The binder covers a surface of bacterial methylated-DNA–protein-cysteine methyltransferase, a DNA repair enzyme, made up of a short loop near the N-terminus, a helix near the C-terminus and the tail that follows it.

Target sequence: MDLLLDEVESPLGVMLLAAGGGAVHGLDFADCAPRLRTLLEARYGAVTLRSAADPHGLSGRLRSYWRGDLGALSGVPVEPGGTPFQRRVWAEVQRIPPGATRSYGEVAASLGQPSASRAVGLANGRNPVCLVIPCHRVVGARGDLTGYAGGIERKRWLLAHEGASGEAGERLVRH

Starting binder: MEEIEKILEKYGVLDKPQYSVLYRKRKRKGKISIIVQIFNKKKGKGLFFEYDEKEFKKYLKEFEKELKKFLQ

Here is the predicted structure of the unmutated complex.
């Protein structure tokens, strides 16, 4: 499998974007890079990652997201692989708009499997295309963050980043 | 808010490219909170504070202590 690889700077560290056929096959933080390569190799077998700037315009959309255009990732095509159940979970998670959250139980109920909240959590944690499949927007029933593959402080940052556009009060100060 | 900015500046956090800093006021259900988030891009670790706007000055020493520990 031949994929194009770009590096995208973010407030949360460099991200690695793997693209092919106009879709994102993987998106992860660079300090998790062994995880991304392992996942792509498990999915496709031998994988060649070729450096490319802004493959299919996808890195540009990610940069727009980080600059505050929270809708910039809407409709980005994904090729995440996974089991049929995982793909159903990720499709439901993709419907959660920026600034909103859903509980694991709510996602399970939307799949017609209201008792499957733990299985949803496991599928959510195996998301290979972070941000575009917004697993950070899935939270516990009381709003607790529980966990995130990129670390809970990244999840907290992402939720703050997405909530700031709808809040009253002082301007967001970024550095 | 200025007190928090002075502490961040004292330790050079705003001048170090490995750190990202986000601080703001957030209003939810009639409460105004001061939120401070600092992320170390090299270590993949963050620090999060949320203080009631009316009471945050009581916690400035604690904030500074935790910030120093985080920067080590």
């Amino acid at each position: 499998m031949d994929l194009l690889l770009d590096e995208v700077e973010s407030p949360l560290g460099v991200m690695l974007l793997a693209a092919g056929g106009g879709a994102v096959h993987g998106l992860d933080f660079a300090d998790c890079a062994p995880r991304l390569r392992t996942l792509l190799e498990a999915r496709y077998g031998a994988v060649t990652l070729r450096s490319a700037a802004d493959p299919h315009g996808l890195s540009g959309r990610l940069r727009s997201y980080w600059r505050g255009d929270l809708g910039a990732l809407s409709g980005v095509p994904v090729e995440p692989g996974g089991t049929p159940f995982q793909r159903r979970v990720w499709a439901e998670v993709q419907r959660i708009p920026p600034g909103a959250t859903r509980s694991y139980g709510e996602v399970a109920a939307s799949l017609g499997q209201p008792s499957a909240s733990r299985a949803v959590g496991l599928a959510n944690g195996r998301n290979p295309v972070c941000l575009v499949i917004p697993c950070h927007r899935v939270v516990g029933a009381r709003g607790d963050l529980t966990g995130y593959a990129g670390g809970i402080e990244r999840k907290r940052w992402l939720l703050a980043h997405e909530g700031a556009s709808g809040e009253a009060g002082e301007r967001l100060v970024r550095h | 808010m200025e007190e928090i900015e002075k502490i961040l500046e004292k330790y050079g956090v705003l001048d170090k490219p490995q750190y990202s800093v986000l601080y703001r006021k957030r209003k939810r259900k009639g409460k105004i909170s001061i939120i401070v988030q600092i992320f170390n891009k090299k270590k993949g670790k963050g620090l999060f504070f949320e203080y009631d706007e009316k009471e945050f000055k009581k916690y400035l020493k604690e904030f500074e202590k935790e910030l120093k520990k985080f920067l080590q």

The structures and binding effects described here are predictions, not measurements. Each trial replaces binder residues and is compared with the working design, the best so far.

## Trial 1: Position 26

Binder Arg26 rests against target Glu167. What does Arg26→Phe do?

Prediction: Computed binding hardly changes, so the working design stays. Phe26 finds no lasting contact and the binder shifts. Its Arg24 trades a salt bridge to target Glu167 for a hydrogen bond to Ala160's backbone.

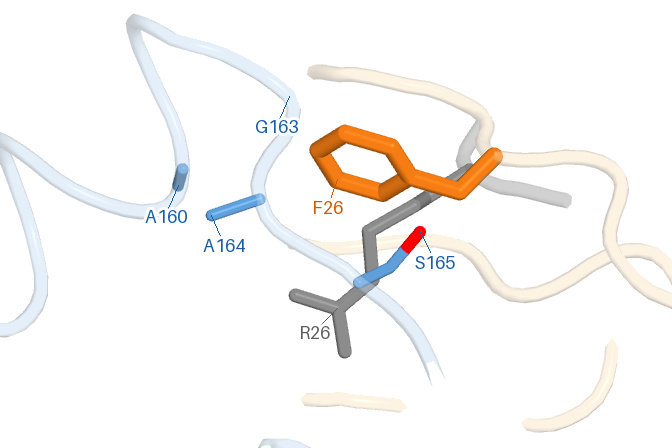
Arg26→Phe near target Ala160 and Ser165, old binder overlaid on the new pose (old side chain gray, new orange, target blue). Each close-up shows one of several predicted models, with close polar atoms joined by dashes; only those that persist from model to model count as bonds in the text.

## Trial 2: Positions 23, 35 and 41

Tyr23 touches target Val173, Ile35 has no regular partner, and Lys41 lies along the target's Pro11–Gly13 loop. How does Tyr23→Ile/Ile35→Lys/Lys41→Leu fare?

Prediction: It is a poorer predicted binder and is dropped. With no reliable pose, the cause remains unclear.

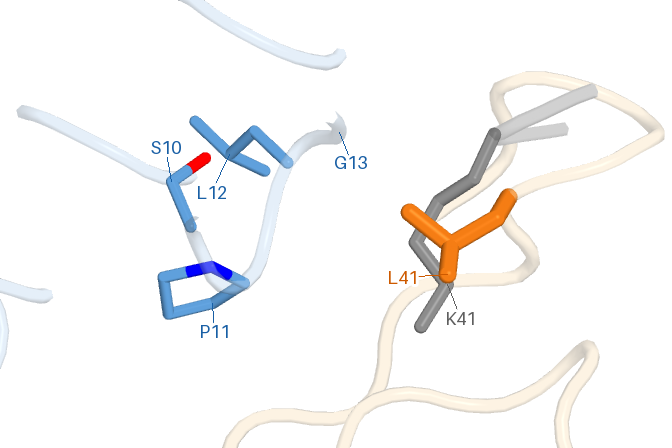
Lys41→Leu beside target Pro11, Leu12 and Gly13.

## Trial 3: Position 22

Leu22 sits against target Trp157 and Leu172. What happens with Leu22→Met?

Prediction: Affinity is essentially unchanged, and leucine stays. Methionine keeps Trp157 and exchanges Leu172 for Ala160 and His161, apparently an even trade.

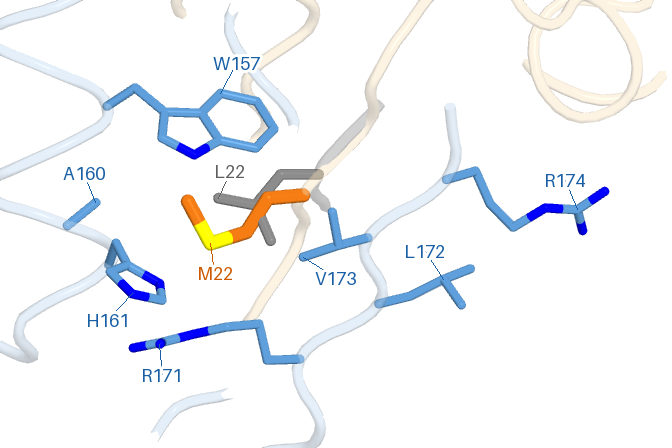
Leu22→Met among target Trp157, Ala160, His161 and Leu172.

## Trial 4: Position 24

Arg24 forms a salt bridge with target Glu167 and touches Leu172. What comes of Arg24→Tyr?

Prediction: The variant is predicted to bind more tightly and becomes the working design. Tyr24 lies on target Ala160, while binder Gln37 gains contact with Arg156 and a hydrogen bond to Trp157's backbone. Packing against the helix may be worth more than an exposed charge pair.

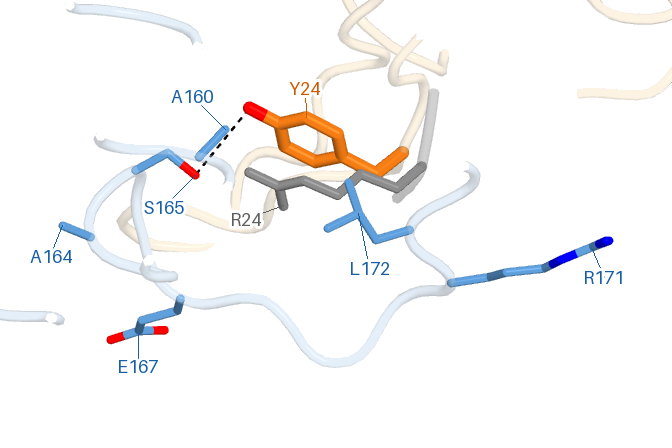
Arg24→Tyr near target Ala160, Glu167 and Leu172.

## Trial 5: Positions 22, 39 and 48

Leu22 touches target Trp157; Phe39 covers Leu12, Arg154 and Trp157; Phe48 meets Arg156. What about Leu22→Ile/Phe39→Asn/Phe48→Asp?

Prediction: Computed binding goes down sharply, and the variant is discarded. No dependable pose emerges. Swapping both aromatic rings for small polar groups probably strips away packing, though the replacements cannot be separated.

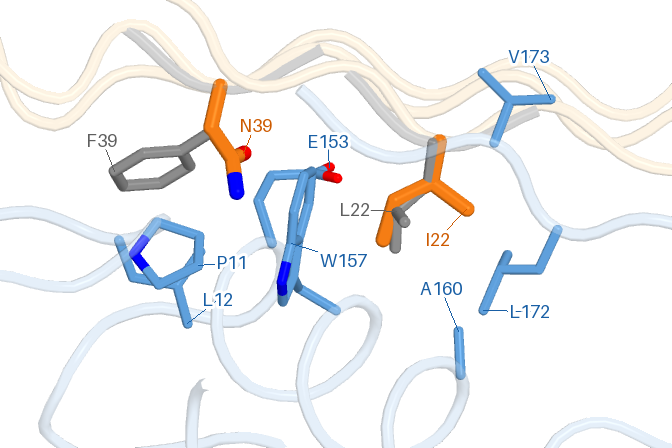
Leu22→Ile and Phe39→Asn overlaid on the earlier pose, near target Leu12 and Trp157.

## Trial 6: Position 20

Ser20 touches target Pro11 and Trp157 and hydrogen-bonds to Pro11's backbone. What does Ser20→Ala change?

Prediction: Affinity is lower, so serine remains. Alanine keeps both neighbors but lacks the hydroxyl, pointing to the lost hydrogen bond as the cause.

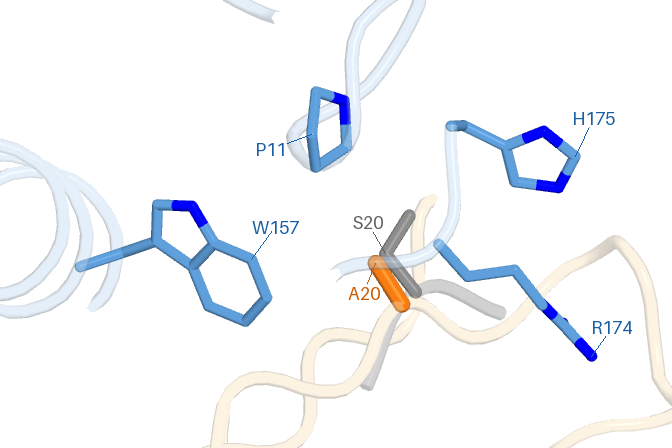
Ser20→Ala beside target Pro11 and Trp157.

## Trial 7: Position 22

With Tyr24 in place, Leu22 touches only target Trp157. How does Leu22→Met fare now?

Prediction: It gives a better predicted binder and is kept. Met22 reaches Ala160 as well as Trp157. Leucine had already lost Leu172, so the longer, flexible chain may now add contact without sacrificing any.

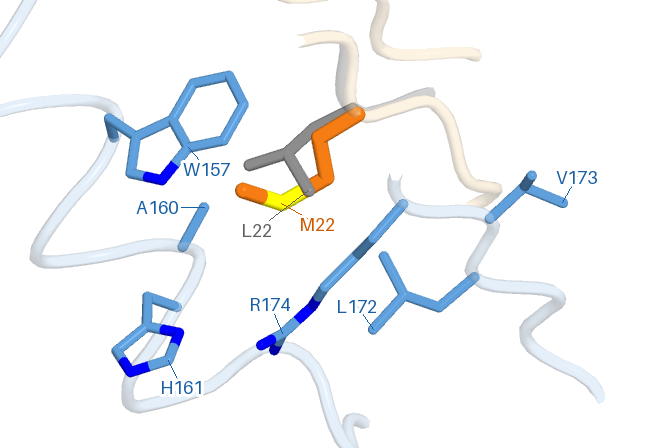
Leu22→Met against target Trp157 and Ala160.

## Trial 8: Positions 22, 41 and 48

Met22 contacts target Trp157 and Ala160, Lys41 meets Pro11 and Gly13, and Phe48 meets Arg156. What follows from Met22→Ile/Lys41→Ser/Phe48→Tyr?

Prediction: The variant is predicted to bind much more weakly and is dropped. Ile22 adds target Val173 and Tyr48 keeps Arg156, but Ser41 only grazes the loop. Lost reach at 41 or branching at 22 could be responsible.

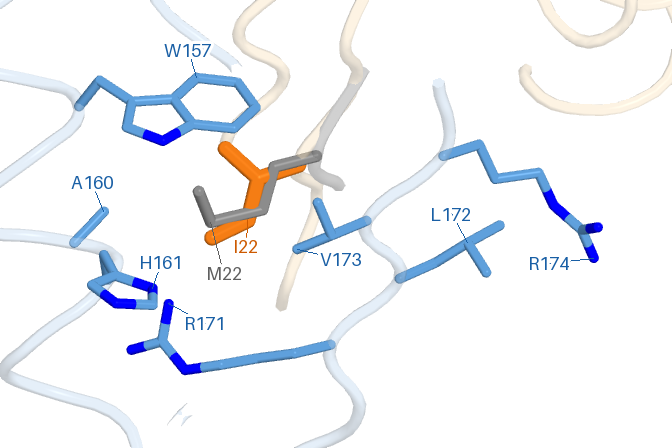
Met22→Ile near target Trp157, Ala160 and Val173.

## Trial 9: Position 48

Phe48 lies against target Arg156. What is the effect of Phe48→Gln?

Prediction: Computed binding goes down, and phenylalanine stays. Glutamine scarcely reaches Arg156. A flat ring likely offers arginine a better surface, perhaps through cation–π attraction.

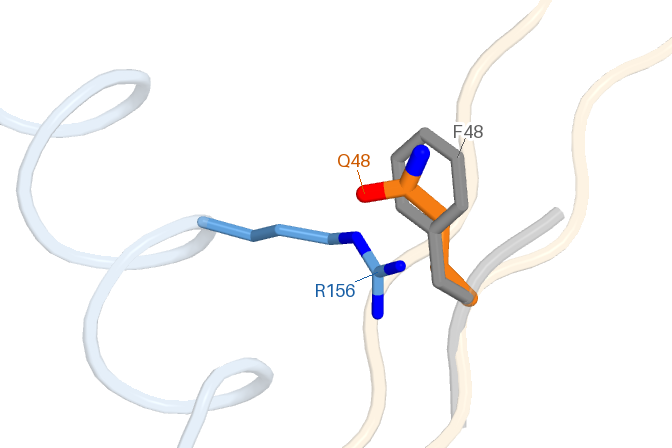
Phe48→Gln beside target Arg156.

## Trial 10: Positions 15, 23 and 51

Tyr23 touches target Val173, while Asp15 and Tyr51 have no consistent partners. How does Asp15→Asn/Tyr23→Leu/Tyr51→Leu do?

Prediction: Affinity is higher, and all three carry forward. Asn15 brushes target His175, Leu23 skims Glu170–Leu172, and Leu51 makes no steady contact. Binder Lys25 gains a backbone hydrogen bond with target Gly169, suggesting a better fit to the tail, but no single replacement can be credited.

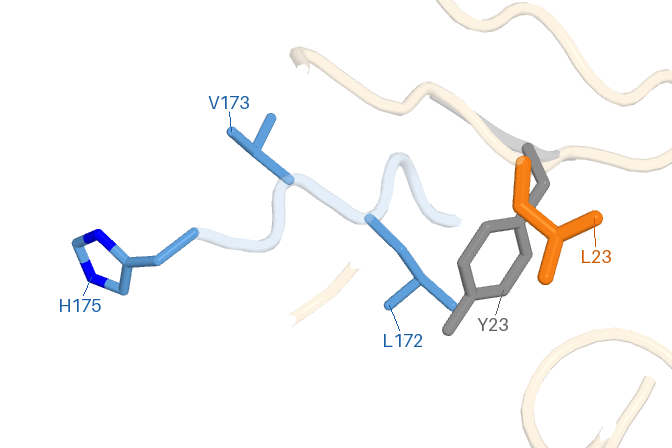
Tyr23→Leu near target Leu172 and Val173.

## Trial 11: Position 37

Gln37 now rests on target Trp157. What does Gln37→His bring?

Prediction: Computed binding goes up, and histidine joins the working design. Its compact ring meets both Arg156 and Trp157, plausibly fitting the helix more snugly. Binder Leu14, Met22 and Tyr24 also gain contacts, though Lys25 loses its bond to target Gly169.

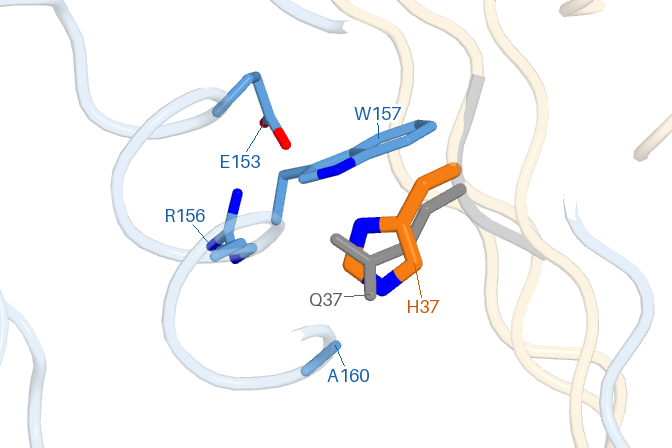
Gln37→His against target Arg156 and Trp157.

## Trial 12: Position 46

Gly46 lightly touches target Glu153. What happens with Gly46→Ser?

Prediction: This is a far poorer predicted binder, so glycine stays. Ser46 presses on Glu153, while binder Glu5, Leu14 and Tyr24 lose contacts with the target's tail. Even a small side chain here may nudge the binder out of place.

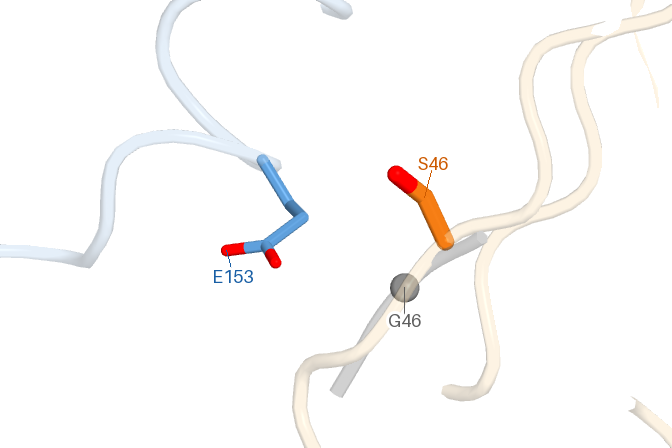
Gly46→Ser beside target Glu153.

## Trial 13: Position 48

Phe48 still meets target Arg156. What does Phe48→Tyr do alone?

Prediction: Affinity is about the same, and phenylalanine is retained. Tyrosine keeps the Arg156 contact, so the ring seems to be what counts. This replacement alone probably does not explain trial 8.

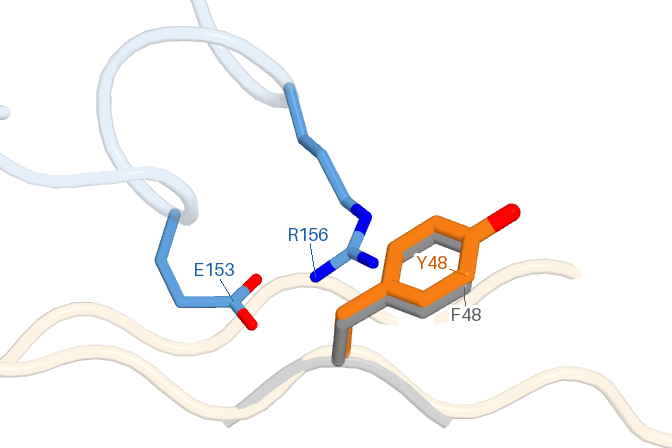
Phe48→Tyr near target Arg156 and Glu153.

## Trial 14: Position 37

His37 spans target Arg156 and Trp157. How does His37→Ser compare?

Prediction: Computed binding goes down steeply, and histidine remains. Serine touches only Trp157, and binder Lys25 loses a backbone hydrogen bond to target Ala168. Serine is probably too short to fill this space.

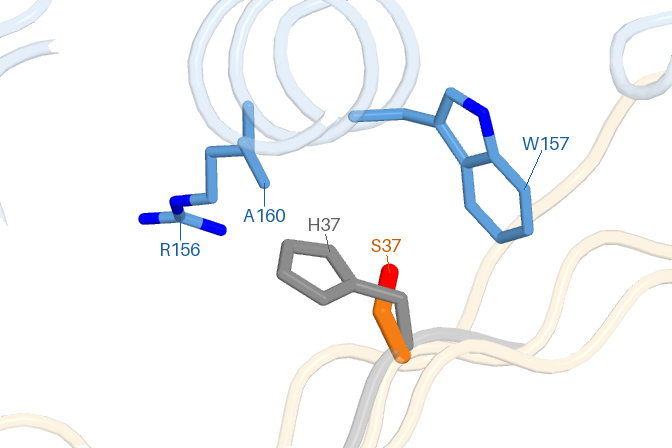
His37→Ser near target Arg156 and Trp157.

## Trial 15: Position 22

Met22 nestles among target Trp157, Ala160 and His161. What about Met22→Trp?

Prediction: Affinity is much lower, so methionine stays. The variant has no trustworthy pose; the rigid indole may be too bulky for this spot.

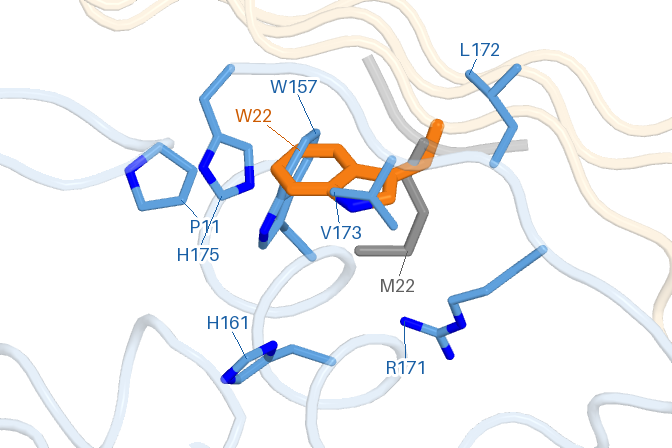
Met22→Trp overlaid on the earlier pose, near target Trp157 and His161.

## Trial 16: Positions 24, 25 and 37

Tyr24 touches target Ala160, Glu167 and Arg171; Lys25 pairs with Ala168's backbone; His37 meets Arg156 and Trp157. What results from Tyr24→Lys/Lys25→Val/His37→Tyr?

Prediction: The variant is predicted to bind more weakly and is set aside. Lys24 forms a salt bridge with target Glu170, Val25 keeps the backbone pairing, and Tyr37 hydrogen-bonds to Glu167. These added contacts do not explain the decline.

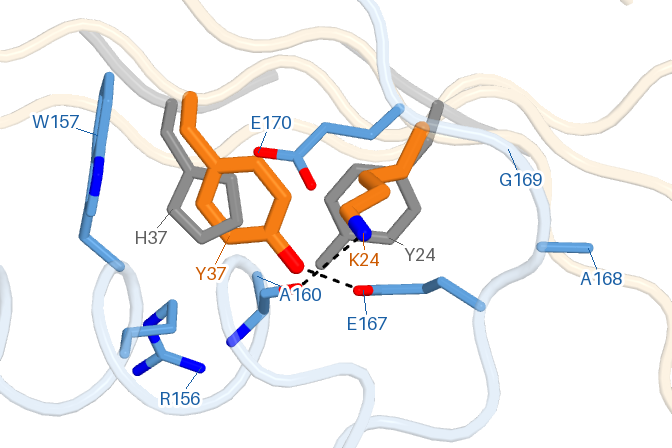
Tyr24→Lys and His37→Tyr near target Trp157, Ala160, Glu167 and Glu170.

## Trial 17: Position 15

Asn15 just brushes target Arg174. What does Asn15→Gln do?

Prediction: It makes a much poorer predicted binder, and asparagine stays. Gln15 meets target Pro11, the binder shifts, and its Leu14 loses hold of Arg174. The longer side chain may draw this loop away from the tail.

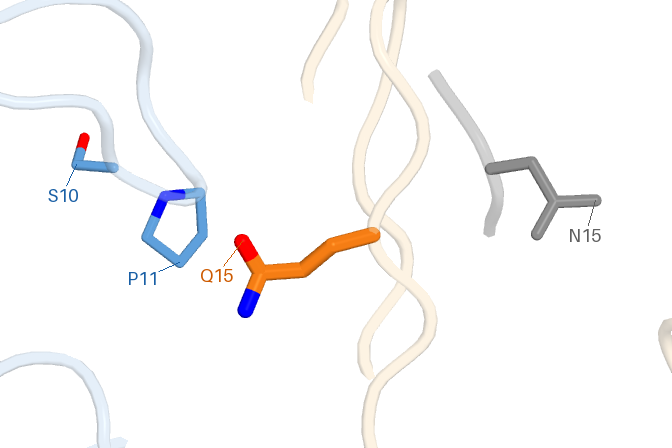
Asn15→Gln near target Ser10 and Pro11, old binder overlaid on the new pose.

## Trial 18: Position 47

Leu47 makes only glancing contact with target Glu153. How does Leu47→Arg fare?

Prediction: Computed binding goes down drastically, and leucine is kept. Despite the nearby opposite charge, no reliable pose forms. Leucine may support the binder's own fold, but the contacts cannot settle this.

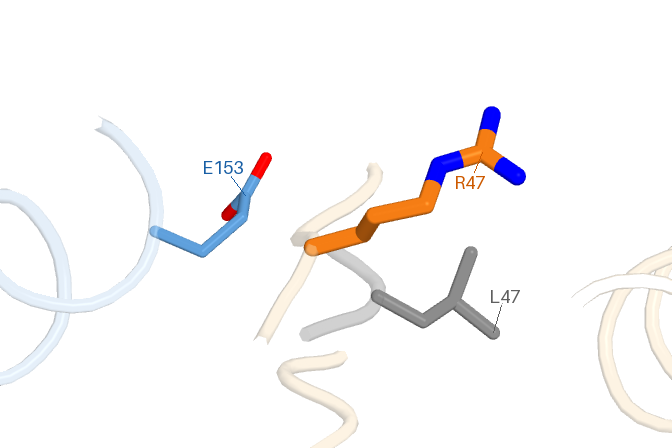
Leu47→Arg overlaid on the earlier pose, beside target Glu153.

## What this target wants

The best design comes from trial 11 and carries Asp15→Asn/Leu22→Met/Tyr23→Leu/Arg24→Tyr/Gln37→His/Tyr51→Leu. It is predicted to bind far more tightly than the starting binder, with a confidently modelled interface.

Final binder: MEEIEKILEKYGVLNKPQYSVMLYKRKRKGKISIIVHIFNKKKGKGLFFELDEKEFKKYLKEFEKELKKFLQ

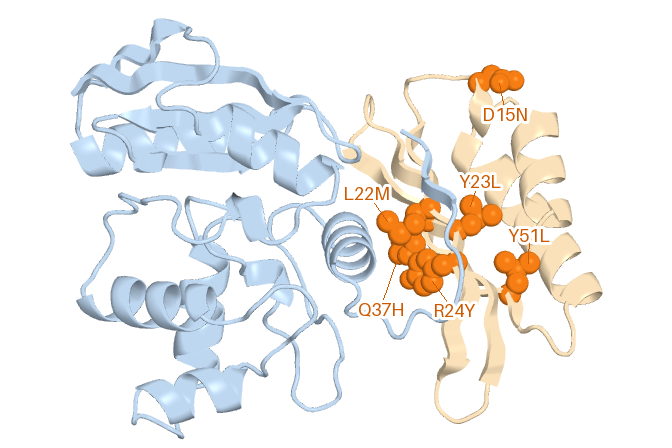
The final complex, target pale blue and binder pale orange, with side chains that differ from the start as orange spheres.

The predictions favor close packing on the target helix around Arg156, Trp157 and Ala160. That means a flexible hydrophobic methionine at binder position 22, tyrosine at 24, a compact histidine ring at 37 and an aromatic ring at 48.

At the target's Pro11 loop, they favor a hydrogen-bonding serine at binder position 20. Phe39 and Lys41 also cover this loop, though neither is tested alone. Along the tail, the backbones of binder Leu14, Val21, Leu23 and Lys25 hydrogen-bond to target Arg174, Leu172 and Ala168.

The predictions argue against a bulky ring at 22, a tiny side chain at 37, losing the ring at 48, lengthening Asn15, and replacing Gly46 with serine or Leu47 with arginine. Salt bridges to the tail's glutamates show no clear predicted advantage, so side chains that fit the helix and preserve the backbone pairing look the better choice.